Client: The target is the sulfur carrier protein ThiS from Verrucomicrobiae, possibly a single domain of it. Its sequence is: MQVTVNGTPTQFSGTSSTVAALLDFLGLAGKPVVVELNQRALFPRELASTPLAEGDVLELVQITAGG

The starting binder is an antibody Fv: VH: EVQLVESGGGLVQPGGSLRLSCAASGFTFSDNDMNWVRQAPGKGLEWVGEIMSKENVYTTHYAESVKGRFTISRDDSKNSLYLQMNSLKTEDTAVYYCARLAKEPSRGGIYALFLDPWGQGTTVTVSS VL: DIVMTQTPLSLSVTPGQPASISCKSSQSLQYYKNIYLLNWVLQKPGQSPQRLIYEGSRRASGVPDRFSGSGSGTDFTLKISRVEAEDVGVYYCMQIWMNPTFGQGTKLEIK

Structure prediction before any mutation:
Amino acid sequence: MQVTVNGTPTQFSGTSSTVAALLDFLGLAGKPVVVELNQRALFPRELASTPLAEGDVLELVQITAGG
Amino acid sequence: EVQLVESGGGLVQPGGSLRLSCAASGFTFSDNDMNWVRQAPGKGLEWVGEIMSKENVYTTHYAESVKGRFTISRDDSKNSLYLQMNSLKTEDTAVYYCARLAKEPSRGGIYALFLDPWGQGTTVTVSS
Amino acid sequence: DIVMTQTPLSLSVTPGQPASISCKSSQSLQYYKNIYLLNWVLQKPGQSPQRLIYEGSRRASGVPDRFSGSGSGTDFTLKISRVEAEDVGVYYCMQIWMNPTFGQGTKLEIK
């Protein structure tokens, strides 16, 4: 399946296609990132249960301490 | 008006079973994660479990103290949340609340999350 | 599970005086910038719990401005600038990062 991550087409495959699985594929599992899926912000508790579909658009924003 | 009403509480013997219901009105039930929270007599609030919205594929999570004994389900066509309690123990004695995980627009296109509303609660007593 | 620790567990306050309740989490609750997945809930005597503060610092609709929430990361504080008789009850902090968990509660009484 192909998704767009921060504007870059990304080929992702597997039997379980969740946002959490994509983050693991990208080496971001457990990292402090905010995920936006098709313009919807996801909370940490939602990542493991949110399915991905062909053509989904993700924006990943790393969280840094301070203002 | 957004409202939650629990029912199905009562007296049950240890090892028994009971099914609680929560009727919802005044909001789009299928868009919201739903929670059960309990409070033993004279004690604090304890989260029991959740069932997530349709968007999150109805995923369930449970507190360790009830895992394997309690099952949360929902019927979006009836705006109803359920708690099936099996193998009840005296320590399960509590008032059981249902609560909606509400979303409210916040800063930067992010939603604020909080439990609102809470129902009035239904009392479960597990005693021989 | 994320452990939430409240202090004090009981507080007796003369009307008109300030009150302060501390809540500490076993991990950071910072979601985005100054948005924390930390709520305060009030349970008045004989009533169901009700929302009070969300995102660590924002008052829910209808909550008087004498209530304020502050903190960051793992340390959060609820303050009441001038306690009134209607403020009596038990205050809980609650995280919604993962499986929700509550602090032990802080019982506020009028002296």

Where does it sit on the target?

Consultant: It covers a short helix, target Pro44 to Glu46, and the nearby loops and strands. All structures and binding outcomes here come from computer prediction, not measurement. Numbering is sequential along each chain, and residues marked heavy or light belong to the antibody. Each trial is compared with the template, the best design so far.

Client: Trial 1 combines heavy p.Ile110Phe and light p.Tyr31Ile. Both original residues rest on target Phe43, and the tyrosine also meets target Val34 and Pro44 and hydrogen-bonds to the Leu42 backbone. What happens?

Consultant: Predicted affinity falls, and the variant has no reliable placement. Isoleucine probably cannot replace the tyrosine's broad ring and hydrogen bond, though either substitution could be responsible.

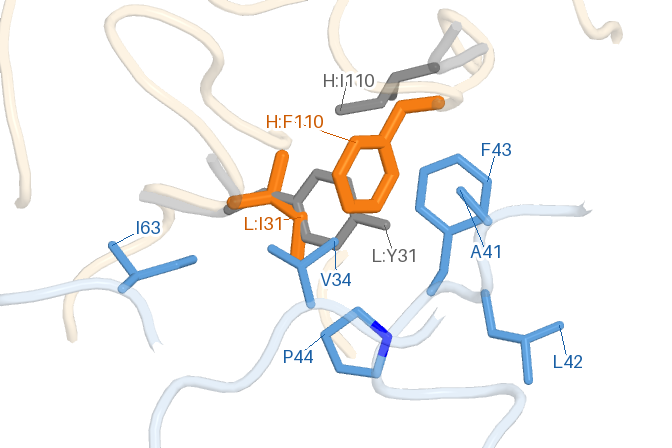
Light p.Tyr31Ile and heavy p.Ile110Phe are shown near target Val34, Phe43 and Pro44, with old side chains gray, new ones orange and target residues blue. In every panel, a dashed line is a polar contact in that particular model; the discussion ignores those that don't recur across predictions.

Client: Trial 2 pairs heavy p.Met52Phe with light p.Met98Glu. Both methionines lie against target Arg45, the light one also against Pro44.

Consultant: The pair is expected to reduce affinity. The phenylalanine keeps the Arg45 contact, but the glutamate only grazes Arg45 and leaves Pro44. It seems to give up nonpolar packing without gaining a salt bridge.

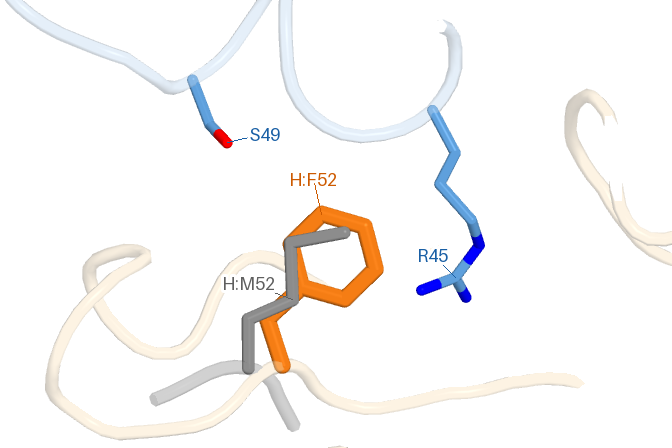
Heavy p.Met52Phe is shown beside target Arg45 and Ser49.

Client: Trial 3 has heavy p.Asp33Gly and light p.Ile96Asp. The aspartate being replaced forms a salt bridge with target Arg45, near the like-charged Glu46. The isoleucine just brushes Arg45.

Consultant: Predicted affinity falls sharply, with no dependable binding geometry. Glycine cannot form that salt bridge, and an acid added elsewhere apparently does not compensate.

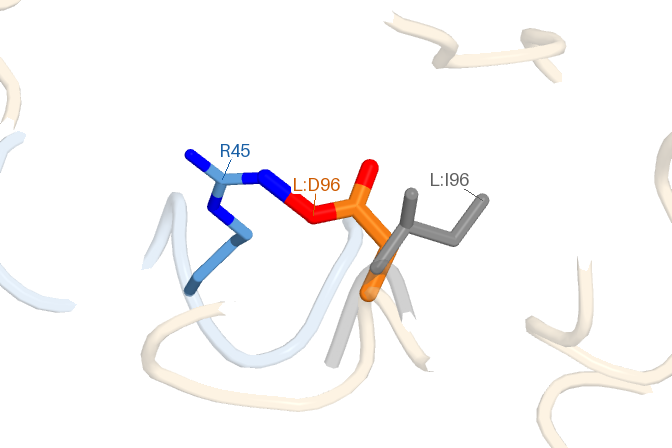
Light p.Ile96Asp is shown next to target Arg45.

Client: Trial 4 brings heavy p.Met52Asn, heavy p.Leu113Val and light p.Trp97Glu. The old residues contact target Arg45, Phe43 and Pro44, respectively, and the tryptophan shares a backbone hydrogen bond with Arg45.

Consultant: A large loss of affinity is expected. The new contacts are uncertain, but all three substitutions remove nonpolar surface, which plausibly loosens the fit around the helix.

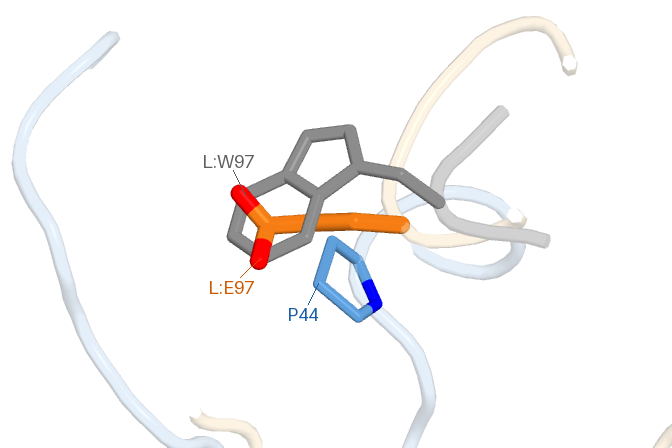
Light p.Trp97Glu appears with target Pro44.

Client: What about trial 5, heavy p.Ile110Leu and light p.Tyr32Phe? The isoleucine leans on target Phe43, the tyrosine on target Val34.

Consultant: Predicted affinity is about unchanged, so the template stays. The leucine trades Phe43 for faint contacts with target Val34 and Ala41, while the phenylalanine still covers Val34. The tyrosine's hydroxyl therefore looks dispensable.

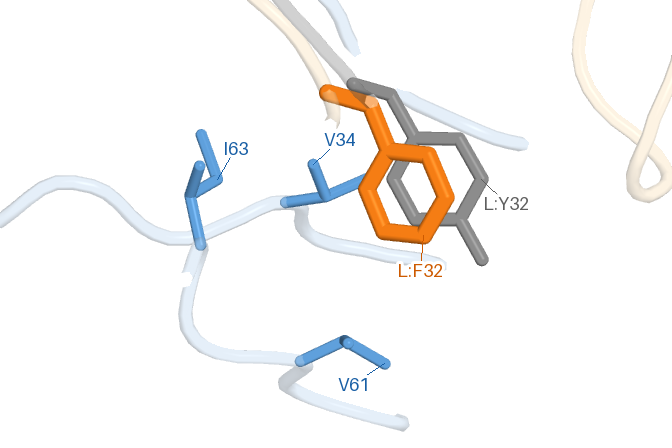
Light p.Tyr32Phe is drawn with target Val34, Val61 and Ile63.

Client: Trial 6 makes heavy p.Glu50Trp and light p.Tyr31Met. The glutamate forms a salt bridge with target Arg45, and the tyrosine spans target Val34 and Leu42 to Pro44.

Consultant: Together they are expected to reduce affinity greatly, and no trustworthy complex emerges. Likely causes are a bulky neutral ring replacing the arginine's charge partner and the loss of the tyrosine's ring and hydroxyl.

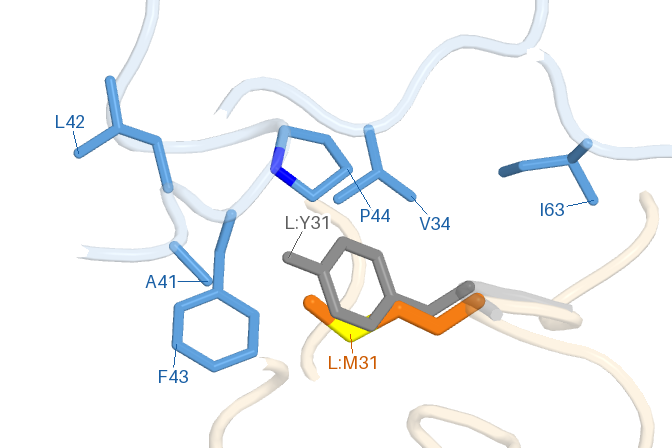
Light p.Tyr31Met is overlaid on the template's pose near target Val34, Leu42, Phe43 and Pro44.

Client: Trial 7 uses heavy p.Asp33Gln, heavy p.Glu55Gln and light p.Trp97Ile. The acids pair with target Arg45 and Arg40, respectively, and the tryptophan covers target Pro44.

Consultant: Predicted affinity drops steeply, leaving the pose unresolved. Glutamine is polar but uncharged, and isoleucine is much smaller than tryptophan, so charge pairing and packing may both suffer.

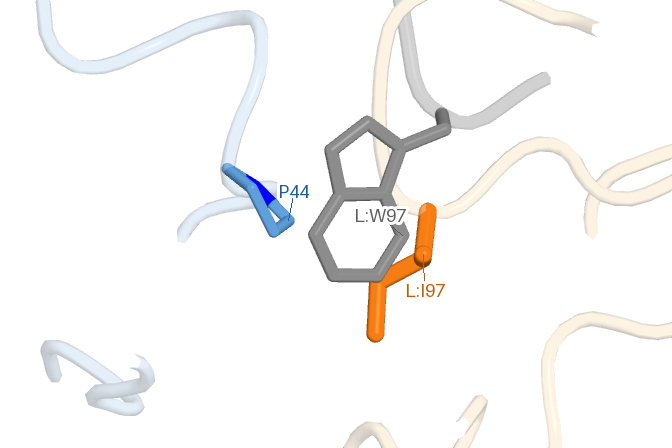
Light p.Trp97Ile is shown by target Pro44.

Client: Trial 8 joins heavy p.Asn56Lys and light p.Ile96Tyr. The asparagine touches and hydrogen-bonds to target Glu46, and the isoleucine skims target Arg45.

Consultant: Predicted affinity falls. Lysine near a glutamate sounds attractive, but there is no reliable pose to support a salt bridge. One or both larger side chains may fit poorly.

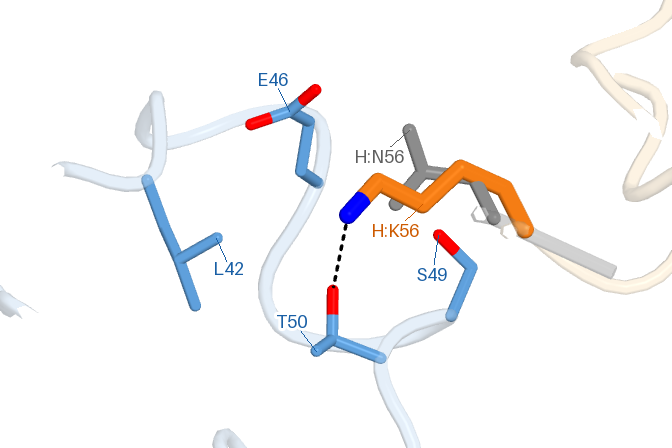
Heavy p.Asn56Lys appears among target Leu42, Glu46, Ser49 and Thr50.

Client: Trial 9 is heavy p.Met52Asp with light p.Leu37Phe. The methionine flanks target Arg45, and the leucine nestles against target Phe43 and Pro44.

Consultant: Expected affinity is far lower, and the antibody cannot be placed with confidence. Aspartate may be too short and polar to replace the methionine, and phenylalanine may crowd the leucine's space.

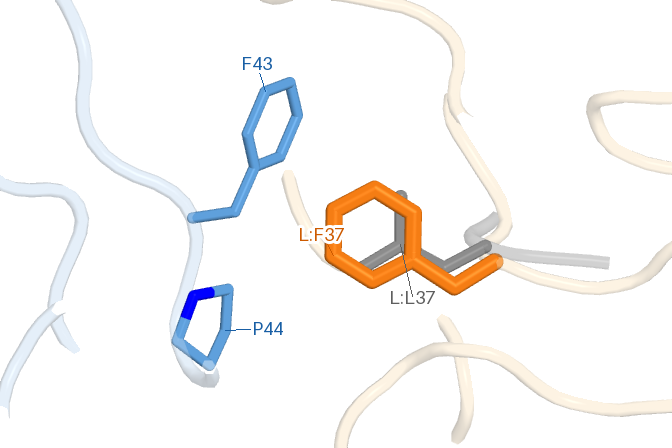
Light p.Leu37Phe is drawn beside target Phe43 and Pro44.

Client: Trial 10 repeats heavy p.Met52Phe and light p.Met98Glu, both beside target Arg45, and adds heavy p.Leu113Tyr, where leucine contacts target Phe43.

Consultant: Predicted affinity falls a long way, and the pose becomes uncertain. The result is worse than in trial 2, which differs only at heavy position 113. In this background, tyrosine is probably too large or polar there.

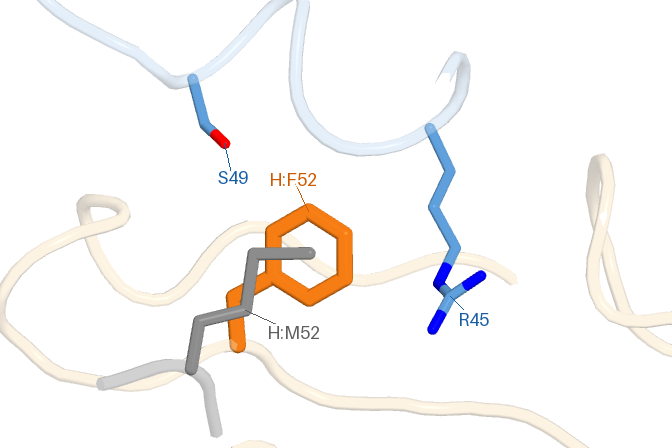
Heavy p.Met52Phe is pictured with target Arg45 and Ser49.

Client: Trial 11 introduces heavy p.Ser53Ala and heavy p.Glu55Ala. The serine has no steady target contact, while the glutamate lies along target Arg40 in a salt bridge.

Consultant: This is expected to enhance affinity, and both substitutions enter the template. Heavy Ala53 stays out of contact, heavy Ala55 grazes target Ser49 and Pro51, and heavy Asn56 gains a hydrogen bond to Ser49. The loop may settle better without its link to Arg40, although neither alanine is tested alone.

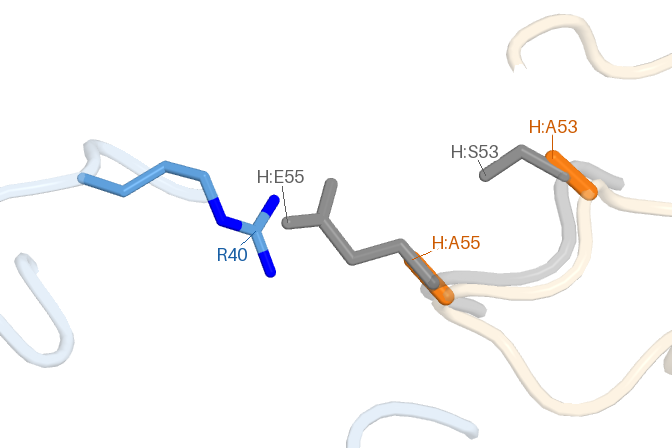
Heavy p.Glu55Ala and heavy p.Ser53Ala are shown with target Arg40.

Client: Trial 12 applies heavy p.Ala55His and light p.Met98Ile. That alanine lightly meets target Ser49 and Pro51, and the methionine rests against target Pro44 and Arg45.

Consultant: There is a large fall in predicted affinity. The histidine only brushes target Arg40 and Pro51, the isoleucine scarcely reaches Arg45, and heavy Asn56 loses its bond to Ser49. Histidine may displace the loop, while branched isoleucine may lack methionine's reach.

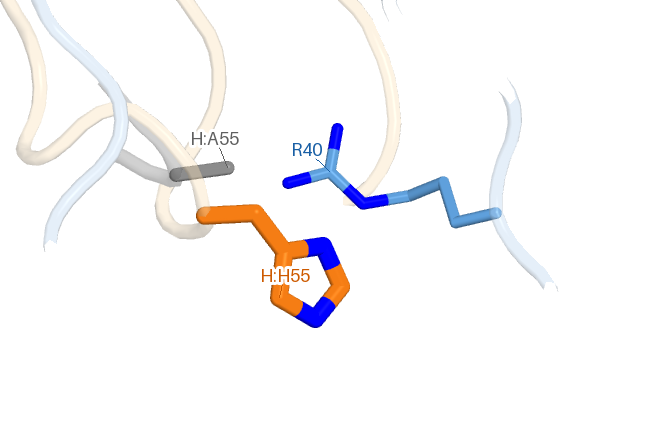
Heavy p.Ala55His appears near target Arg40.

Client: Trial 13 has heavy p.Gly109Pro and light p.Pro100Leu. Neither original residue touches the target consistently.

Consultant: Predicted affinity rises, and both are carried forward. Heavy Pro109 sits against target Glu36 and makes a backbone-to-backbone hydrogen bond with target Ala41. Light Leu100 just reaches target Arg45, while light Met98 loses its packing there. Proline may hold the heavy loop in a useful shape, but the leucine could contribute too.

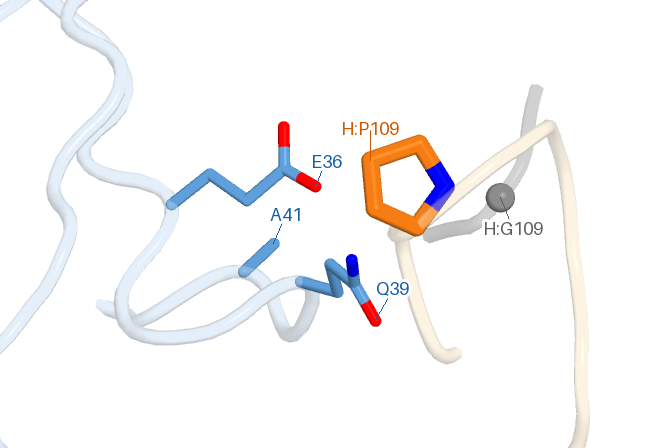
Heavy p.Gly109Pro is shown near target Glu36, Gln39 and Ala41, with the old binder overlaid on the new pose.

Client: Trial 14 combines heavy p.Lys103Tyr, heavy p.Ile110Val and light p.Gln30Phe. The lysine forms a salt bridge with target Glu46, the isoleucine now rests on target Ala41, and the glutamine skims target Ile63.

Consultant: These are expected to reduce affinity. The phenylalanine settles onto Ile63, but the tyrosine has no lasting contact and the valine hardly meets Ala41. The lost salt bridge and packing probably outweigh the gain.

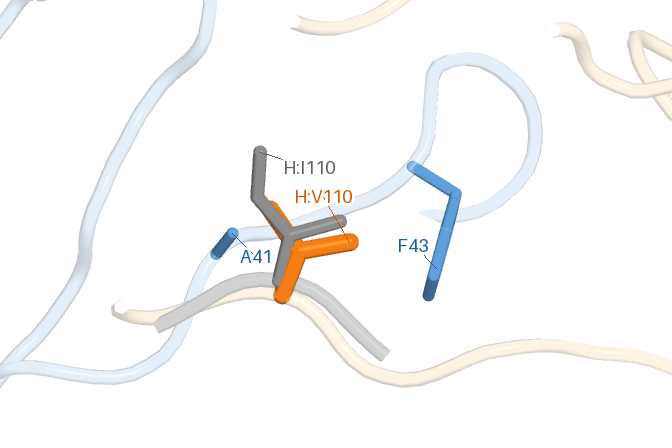
Heavy p.Ile110Val is drawn with target Ala41 and Phe43.

Client: Trial 15 makes heavy p.Pro105Glu, heavy p.Ser106Pro and light p.Lys33Pro. None of the old residues holds a steady contact with the target.

Consultant: Predicted affinity goes up, so all three join the template. Light Pro33 presses against target Ile63, both new heavy residues remain out of contact, and heavy Tyr111 loses its packing with target Phe43. The new nonpolar contact may help, as may altered loop shapes, but the contacts do not reveal what the heavy substitutions contribute.

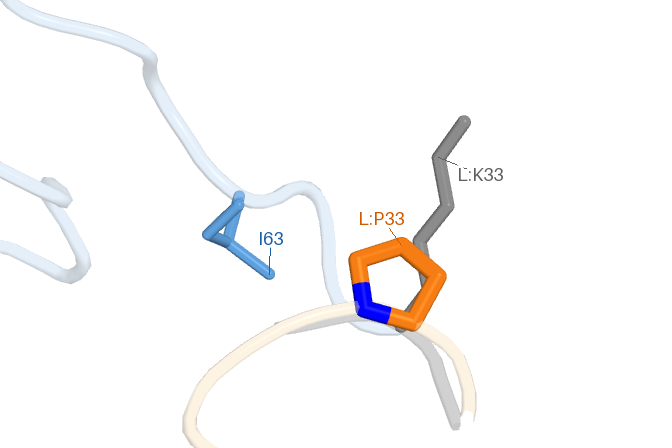
Light p.Lys33Pro is shown beside target Ile63.

Client: Trial 16 brings heavy p.Val57Ile, light p.Tyr31Met and light p.Leu37Arg. The valine contacts target Pro51. The tyrosine and leucine share target Phe43 and Pro44, and the tyrosine also meets Val34 and hydrogen-bonds to Leu42.

Consultant: Predicted affinity falls heavily, with no credible pose, and the template stands. Removing the aromatic ring and putting a charge against a nonpolar patch are plausible causes, though the three effects cannot be separated.

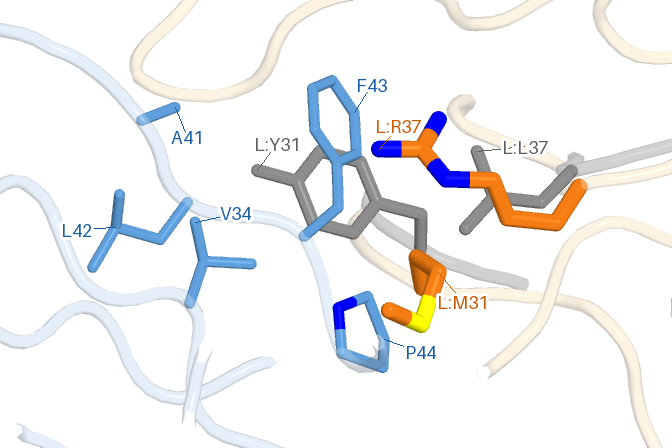
Light p.Tyr31Met and light p.Leu37Arg are overlaid on the template's pose near target Val34, Phe43 and Pro44.

Client: Which design is best overall?

Consultant: The one from trial 15, whose predicted affinity is far above the starting design's. It carries heavy p.Ser53Ala, p.Glu55Ala, p.Pro105Glu, p.Ser106Pro and p.Gly109Pro, plus light p.Lys33Pro and p.Pro100Leu. Its interface is modelled with confidence, and its sequence is: VH: EVQLVESGGGLVQPGGSLRLSCAASGFTFSDNDMNWVRQAPGKGLEWVGEIMAKANVYTTHYAESVKGRFTISRDDSKNSLYLQMNSLKTEDTAVYYCARLAKEEPRGPIYALFLDPWGQGTTVTVSS VL: DIVMTQTPLSLSVTPGQPASISCKSSQSLQYYPNIYLLNWVLQKPGQSPQRLIYEGSRRASGVPDRFSGSGSGTDFTLKISRVEAEDVGVYYCMQIWMNLTFGQGTKLEIK

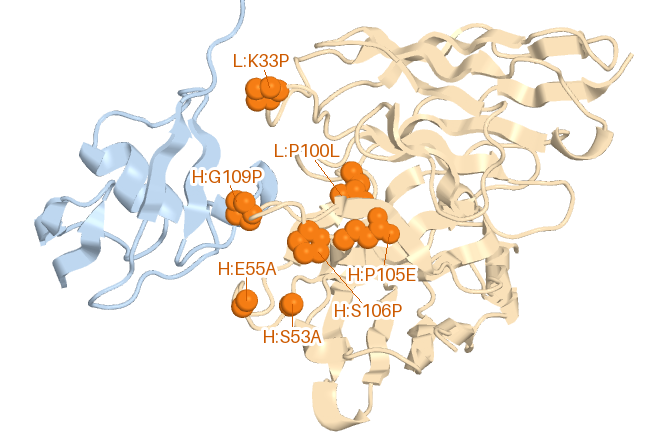
The whole final complex shows the target in pale blue, the binder in pale orange and side chains that differ from the start as orange spheres.

Client: So what does this target want from a binder?

Consultant: The predictions favor complementary charges at the helix: acids at heavy 33 and 50 for target Arg45, and lysine at heavy 103 for target Glu46. Flexible methionines at heavy 52 and light 98 flank the arginine in the final model.

Target Phe43 and Pro44 favor a closely fitted nonpolar cover, supplied by aromatic light Tyr31 and Trp97 and aliphatic light Leu37, heavy Ile110 and heavy Leu113. Both aromatic residues also hydrogen-bond to the target's backbone.

Around that core, the predictions favor small residues at heavy 53 and 55, a hydrogen-bonding asparagine at heavy 56 near target Ser49, and prolines at heavy 109 and light 33, facing target Glu36 and Ile63. The salt bridge to target Arg40 appears expendable.

They disfavor removing the helix's charge partners, or putting charge or a very different size into the nonpolar cover. Since the substitutions come in groups, these preferences at single positions remain inferences.